Our target is tRNA 2-thiouridine synthesizing protein A, from Rhodospirillaceae.

Target sequence: MTATDPPNADRTADRVLDARDLRCPLPVLRARKVLVGMEAGAVLEVCANDPASVEDFRRFCEQGAADLVAQHAEGDGLYRHWLRRRPA

Starting nanobody, numbered sequentially along the chain: EVQLVESGGGLVRAGGSLRLSCAASLRFSFSSNYNMGWFRQDPGKEREFVAAINMIDGSTSYPDSVKGRFTISKDNARNAVYLQMNNLKPEDTAVYYCAVWWTLGTRSFYLVYWGQGTQVTVSS

Predicted structure:
Amino acid sequence: MTATDPPNADRTADRVLDARDLRCPLPVLRARKVLVGMEAGAVLEVCANDPASVEDFRRFCEQGAADLVAQHAEGDGLYRHWLRRRPA
Amino acid sequence: EVQLVESGGGLVRAGGSLRLSCAASLRFSFSSNYNMGWFRQDPGKEREFVAAINMIDGSTSYPDSVKGRFTISKDNARNAVYLQMNNLKPEDTAVYYCAVWWTLGTRSFYLVYWGQGTQVTVSS
Repeated sequence: MTATDPPNADRTADRVLDARDLRCPLPVLRARKVLVGMEAGAVLEVCANDPASVEDFRRFCEQGAADLVAQHAEGDGLYRHWLRRRPA
Repeated sequence: EVQLVESGGGLVRAGGSLRLSCAASLRFSFSSNYNMGWFRQDPGKEREFVAAINMIDGSTSYPDSVKGRFTISKDNARNAVYLQMNNLKPEDTAVYYCAVWWTLGTRSFYLVYWGQGTQVTVSS
């Protein structure tokens, strides 16, 4: 048994939303619109280049809009957010 | 926000050694477990786990491919980790990425920060 399980570096998603160059609140609003059209349990990956998106998507999910699966902050300024559509 | 800066990569002959360093720009104030570690990636392949260390209790993890050759260590005062790579092989050639992440037992990771990577090239 390892005390430090590594994260899954290569995650997949059922859909990808490119929200780079969008500012708050547009990435969250666009993600909500896309999620409504997805099957329950499906995963949306949102790509952003605004550091604020980390907190924005955390709050979005804390409010019940989706389940936060993971967030990766890439070294080149890309932020990737994986959101699972909740069952109805 | 967290930034990670890797250093120490380069060109080395097979059988040689390198020591990679990674420093985080912010101190972590969590009382819970957080981890730092290294991944590597060849062009066209997925990132492969290389080494991890829990920054609180010091426990480490390595895949079989590097066990016994690579050693990760930490310096909590500097929010830094080091990867000592010995007996290097051409197969170890890759871009090496530093990462920091939080784990809660069996739950999905909530946030992972990645460095920009440092090239390691091992010539035969």

Every structure and outcome here is a computer prediction, and none has been checked by experiment.

We begin with Y110W, in the nanobody's CDR3, which is predicted to diminish binding sharply. In the starting design, our baseline, Y110 rests against the target's R58 and L68, and its backbone hydrogen-bonds to that of Q71, on a target strand. With tryptophan, the model finds no convincing way to seat the binder. The larger ring may fit poorly in this setting, but we have no new contacts to check that against.

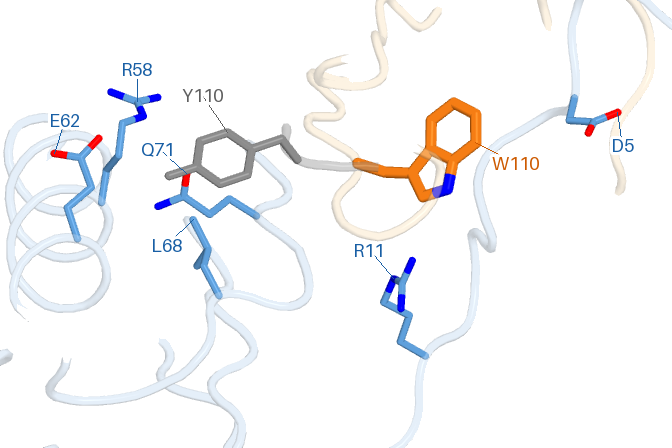
Y110W laid onto the baseline pose near target R58, L68 and Q71, with the old side chain gray, the new one orange and target residues blue. Each close-up shows one of several predicted models, with close polar atoms joined by dashes; the text follows the consensus of the predictions, so the two can differ.

Further along CDR3, Y113M is predicted to be harmful. The tyrosine lies against the target's A73, and with methionine the binder's placement becomes uncertain. Perhaps a flat, rigid ring covers that small side chain better than a flexible chain can. We keep the tyrosine.

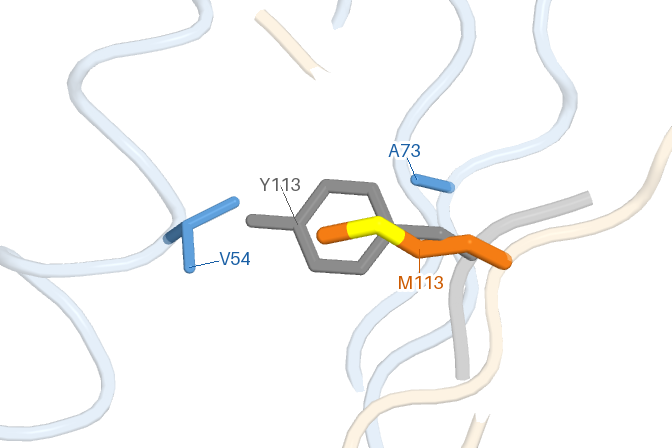
Y113M with target V54 and A73.

Now take F109L and L111F together. This CDR3 pair is predicted to destabilize the complex severely. In the baseline, F109 covers D5, P6 and P7 in the target's N-terminal tail, while L111 leans on target Q71. The edited design has no reliable pose. Both positions stay hydrophobic, so shape may be the issue, though we can't say which edit is responsible.

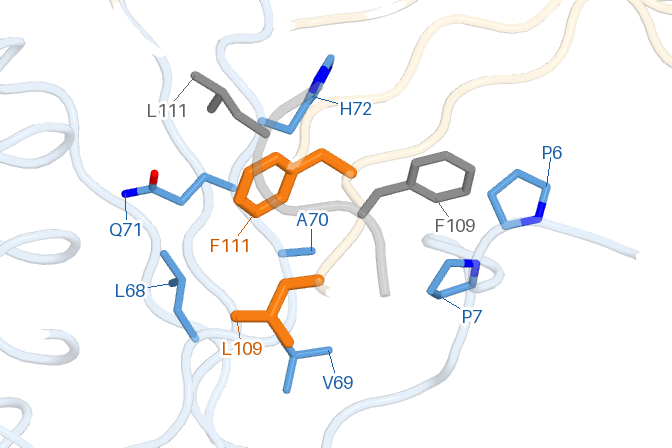
F109L and L111F among target P6, P7 and L68 through H72.

With W101F and V112W, also in CDR3, the design is predicted to bind far more weakly. W101 stacks against the target's P6 and P7 and hydrogen-bonds to the backbone of D5. V112 touches target P7 and H72 while pairing its backbone with Q71 and A73. No dependable pose survives. Phenylalanine lacks tryptophan's ring NH, and tryptophan needs much more room than valine, so either edit could be costly.

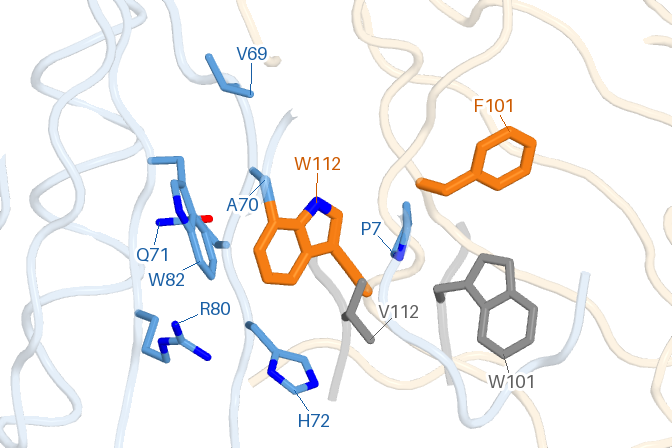
V112W and W101F, with target P7, H72, R80 and W82 among the residues drawn.

Moving to CDR1, N35A is predicted to boost binding. The asparagine only grazes the target's T4, whereas the alanine settles against target A3. Other contacts appear too: binder A52 meets T4, W101 hydrogen-bonds to the backbone of A3, and F109 reaches Q71. My reading is that a small nonpolar side chain lets the target's tail lie closer. This design becomes the baseline.

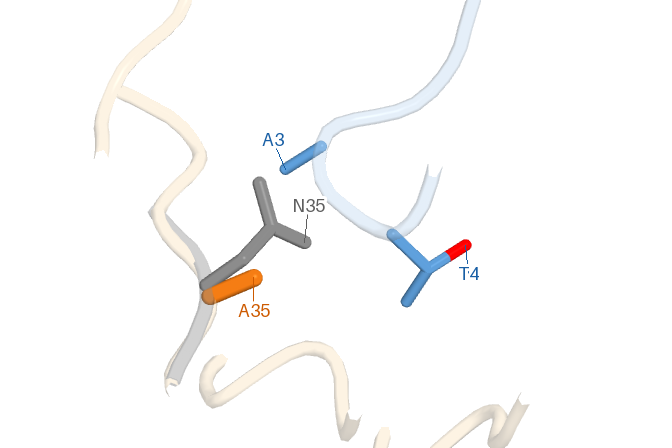
N35A beside target A3 and T4.

Nearby in CDR1, N33V is predicted to be very harmful. N33 just brushes the target's A3, yet with valine the model cannot place the binder with confidence. So faint a contact doesn't explain the result. Asparagine may help shape its own loop in a way that a branched, nonpolar residue cannot.

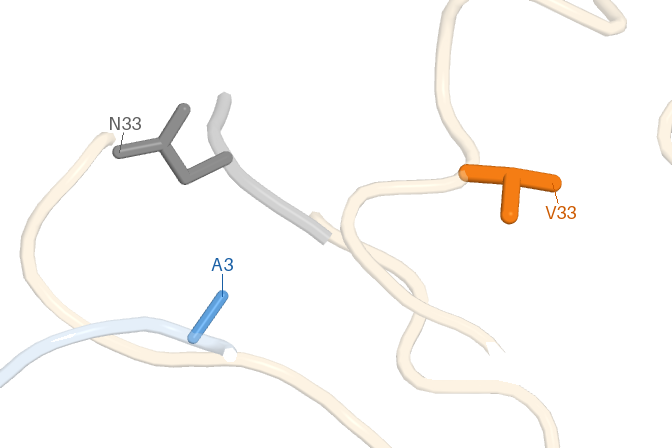
N33V superimposed on the baseline pose, with target A3.

In CDR2, A52P is predicted to destabilize the complex. The alanine sits against the target's T4, which the proline hardly reaches, and binder W101 also loses its contact with target P6. Proline restricts the backbone and removes an amide hydrogen, which could distort the surface that cradles the tail. The alanine stays.

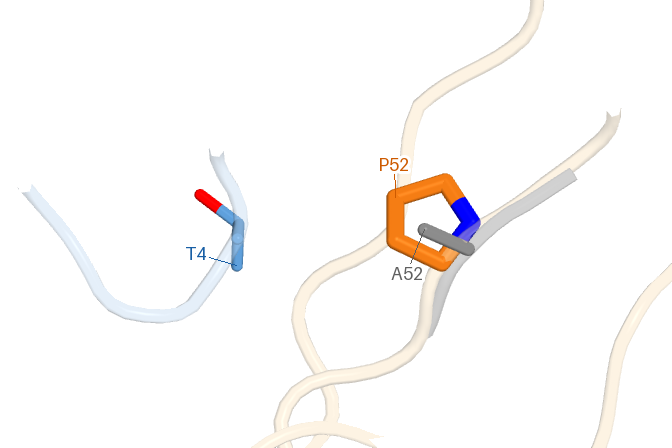
A52P next to target T4.

Back in CDR1, the design with A35D is predicted to bind much more weakly. Alanine gives the target's A3 a small nonpolar partner, and aspartate leaves us without a credible pose. A charge would be expensive to bury here, and the target's tail carries its own negative charge at D5. Of the three residues we've seen at this position, the smallest and least polar fares best.

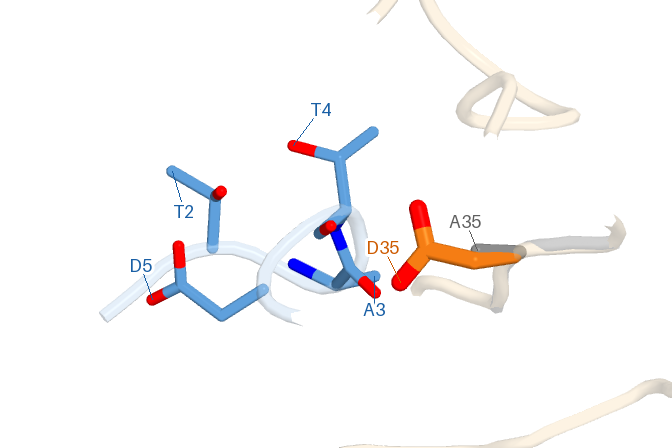
A35D laid onto the baseline pose, with target T2 through D5.

Our next design combines L104E and V112Y in CDR3, and is predicted to diminish binding greatly. L104 has no lasting contact with the target, while V112 sits against target P7 and H72, bridging tail and strand. The edited binder finds no settled position. Tyrosine may crowd that junction, as tryptophan may have done, but the new charge at 104 could also contribute.

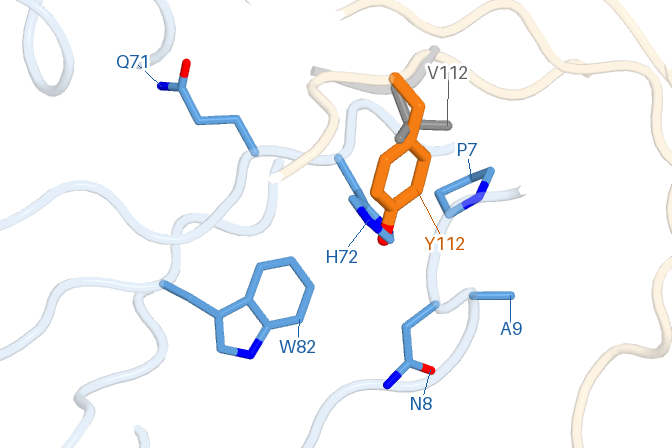
V112Y superimposed on the baseline pose, near target P7, A9, H72 and W82.

What about L111I with V112P? The pair is predicted to be severely harmful. These CDR3 residues run along the target strand, L111 touching Q71 and V112 bonding backbone to backbone with Q71 and A73. Again there is no trustworthy pose. Proline has no amide hydrogen to donate, so it probably breaks that pairing, although we can't separate its effect from the isoleucine's.

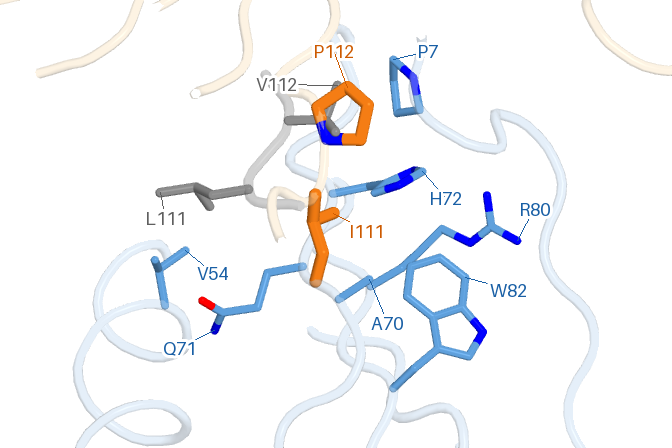
L111I and V112P laid onto the baseline pose, near target P7, Q71 and H72.

On its own, F109L is predicted to diminish binding. Notice that in this baseline F109 has a different address than at the start: it lies along the target's L68, V69, A70 and Q71. Leucine retains only V69. Binder N33 gains contact with target A3, but framework R47 loses a hydrogen bond to the backbone of target A9. Leucine may simply be a poorer shape for this patch, and the baseline keeps phenylalanine.

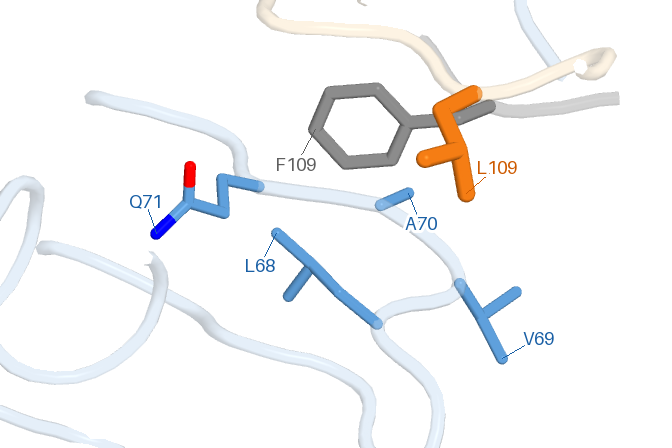
F109L alongside target L68, V69, A70 and Q71.

We return to CDR1 for N33F, which is predicted to destabilize the complex badly. The asparagine's slight touch on target A3 gives way to a design with no well-defined pose. Two differently shaped hydrophobic residues now fare poorly here. That suggests a role for asparagine's polarity or backbone preferences, which the target contacts don't reveal.

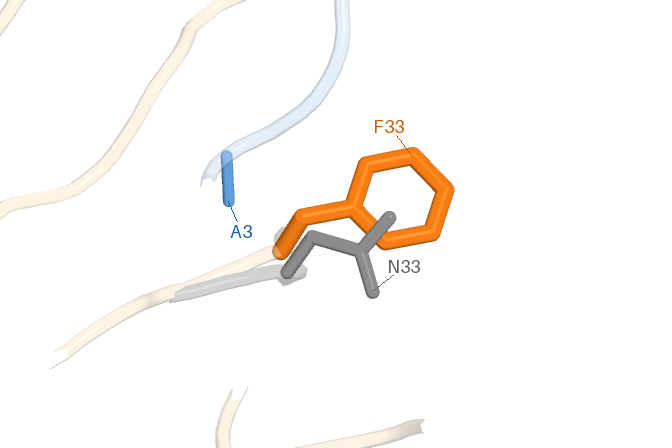
N33F superimposed on the baseline pose, with target A3.

Combining Y110K and Y113N in CDR3 gives a design predicted to bind far more weakly. In this baseline Y110 faces the target's tail, touching M1, P6 and P7 and hydrogen-bonding to the backbone of D5, while still pairing with Q71. Y113 covers target A73. With both rings gone, the model can't settle on an arrangement. Lysine and asparagine are probably poor substitutes against these largely nonpolar partners, though their separate costs are unknown.

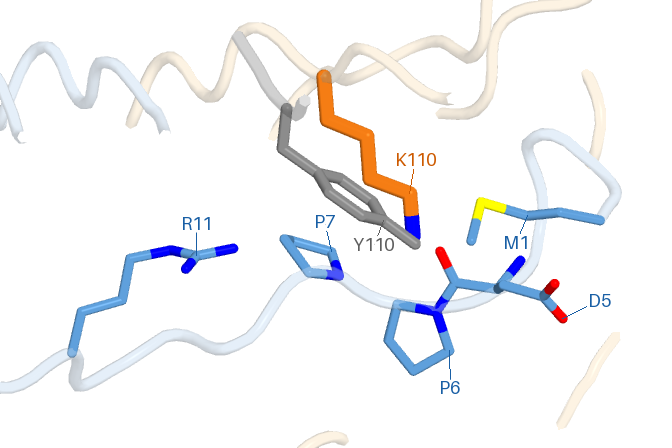
Y110K laid onto the baseline pose, near target M1, D5, P6, P7 and R11.

Next come S59R in CDR2 and F109I in CDR3, which together are predicted to stabilize the complex. Position 59 only skims the target's T4, before and after. Isoleucine at 109 keeps just target L68 from the phenylalanine's broader patch, and binder A52 loses its contact with T4. So the contacts don't account for the gain. Isoleucine's branching might favor an extended backbone, or arginine might complement the acidic tail, but neither edit is tested alone. Both enter the baseline.

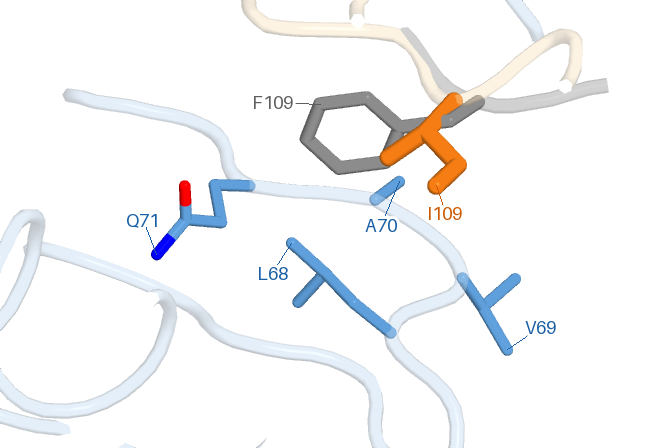
F109I alongside target L68 through Q71.

From there, I109W with Y110W is predicted to be harmful. W109 extends from the target's L68 to R58 and Q71. W110 keeps the tyrosine's contacts with target M1, P6 and P7, rests on D5 instead of hydrogen-bonding to it, and adds A70 and backbone pairing with V69. More contact, then, need not mean a better design. Adjacent tryptophans might strain the loop, but the contacts show no clear cause, and the baseline stands.

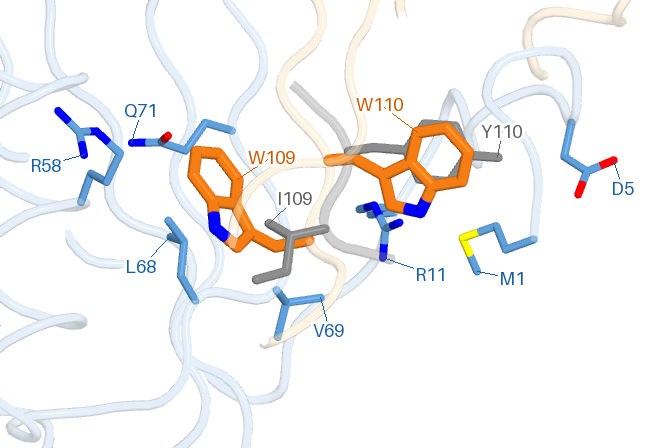
I109W and Y110W, with target M1, D5, R58, L68, V69 and Q71 among the residues drawn.

Pair Y110W with T106N, another CDR3 edit, and the design is predicted to bind more tightly. Neither threonine nor asparagine at 106 holds a steady target contact. W110 gives up the tyrosine's contact with target M1 and its hydrogen bond to D5, but lies against D5, P6, P7 and A70 and pairs with V69 as well as Q71. Binder R107 now meets target M1, and L111 reaches R58. The broad ring may help join tail and strand, while N106 may act on loop shape. We can't divide the credit, and both edits carry forward.

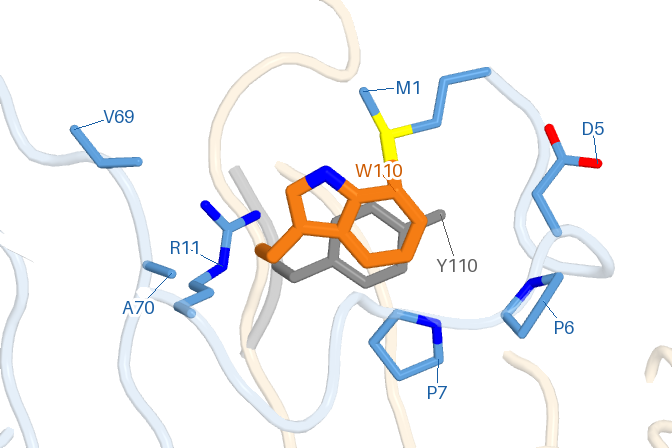
Y110W near target M1, D5, P6, P7, V69 and A70.

That design is the best overall. It carries N35A, S59R, T106N, F109I and Y110W, has a confidently modelled interface, and is predicted to bind far more tightly than the start.

Its sequence: EVQLVESGGGLVRAGGSLRLSCAASLRFSFSSNYAMGWFRQDPGKEREFVAAINMIDGRTSYPDSVKGRFTISKDNARNAVYLQMNNLKPEDTAVYYCAVWWTLGNRSIWLVYWGQGTQVTVSS

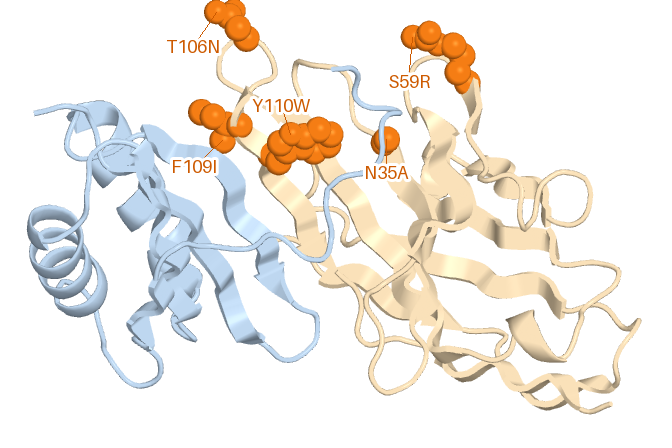
The whole final complex, with the target pale blue, the binder pale orange and side chains that differ from the start as orange spheres.

So what does this target want? The predictions favor a binder that pairs with its strand from V69 to G75 while holding its N-terminal tail. Binder W110, V112 and W114 supply the backbone pairing. Beside them, L111 meets target R58 and Q71, and the Y113 ring covers A73. The compact valine at 112 looks worth keeping, since every design with a large ring or proline there fares much worse, though always with a second edit.

For the tail, the predictions favor aromatic rings against the target's P6 and P7, supplied by binder F39, F49, W101 and W110, and a small nonpolar residue at 35 facing target A3. Framework R47 adds a salt bridge to target E74, though no edit tests it. Position 109 takes a hydrophobic side chain near target L68, with isoleucine favored in the company of R59. Tryptophan at 110 depends on context: it is predicted to be very harmful in the starting design, yet belongs to the best one.

The predictions argue against aspartate at 35, valine or phenylalanine at 33, proline at 52, leucine in place of phenylalanine at 109, methionine at 113, tryptophans at both 109 and 110, and trading the rings at 110 and 113 for polar side chains.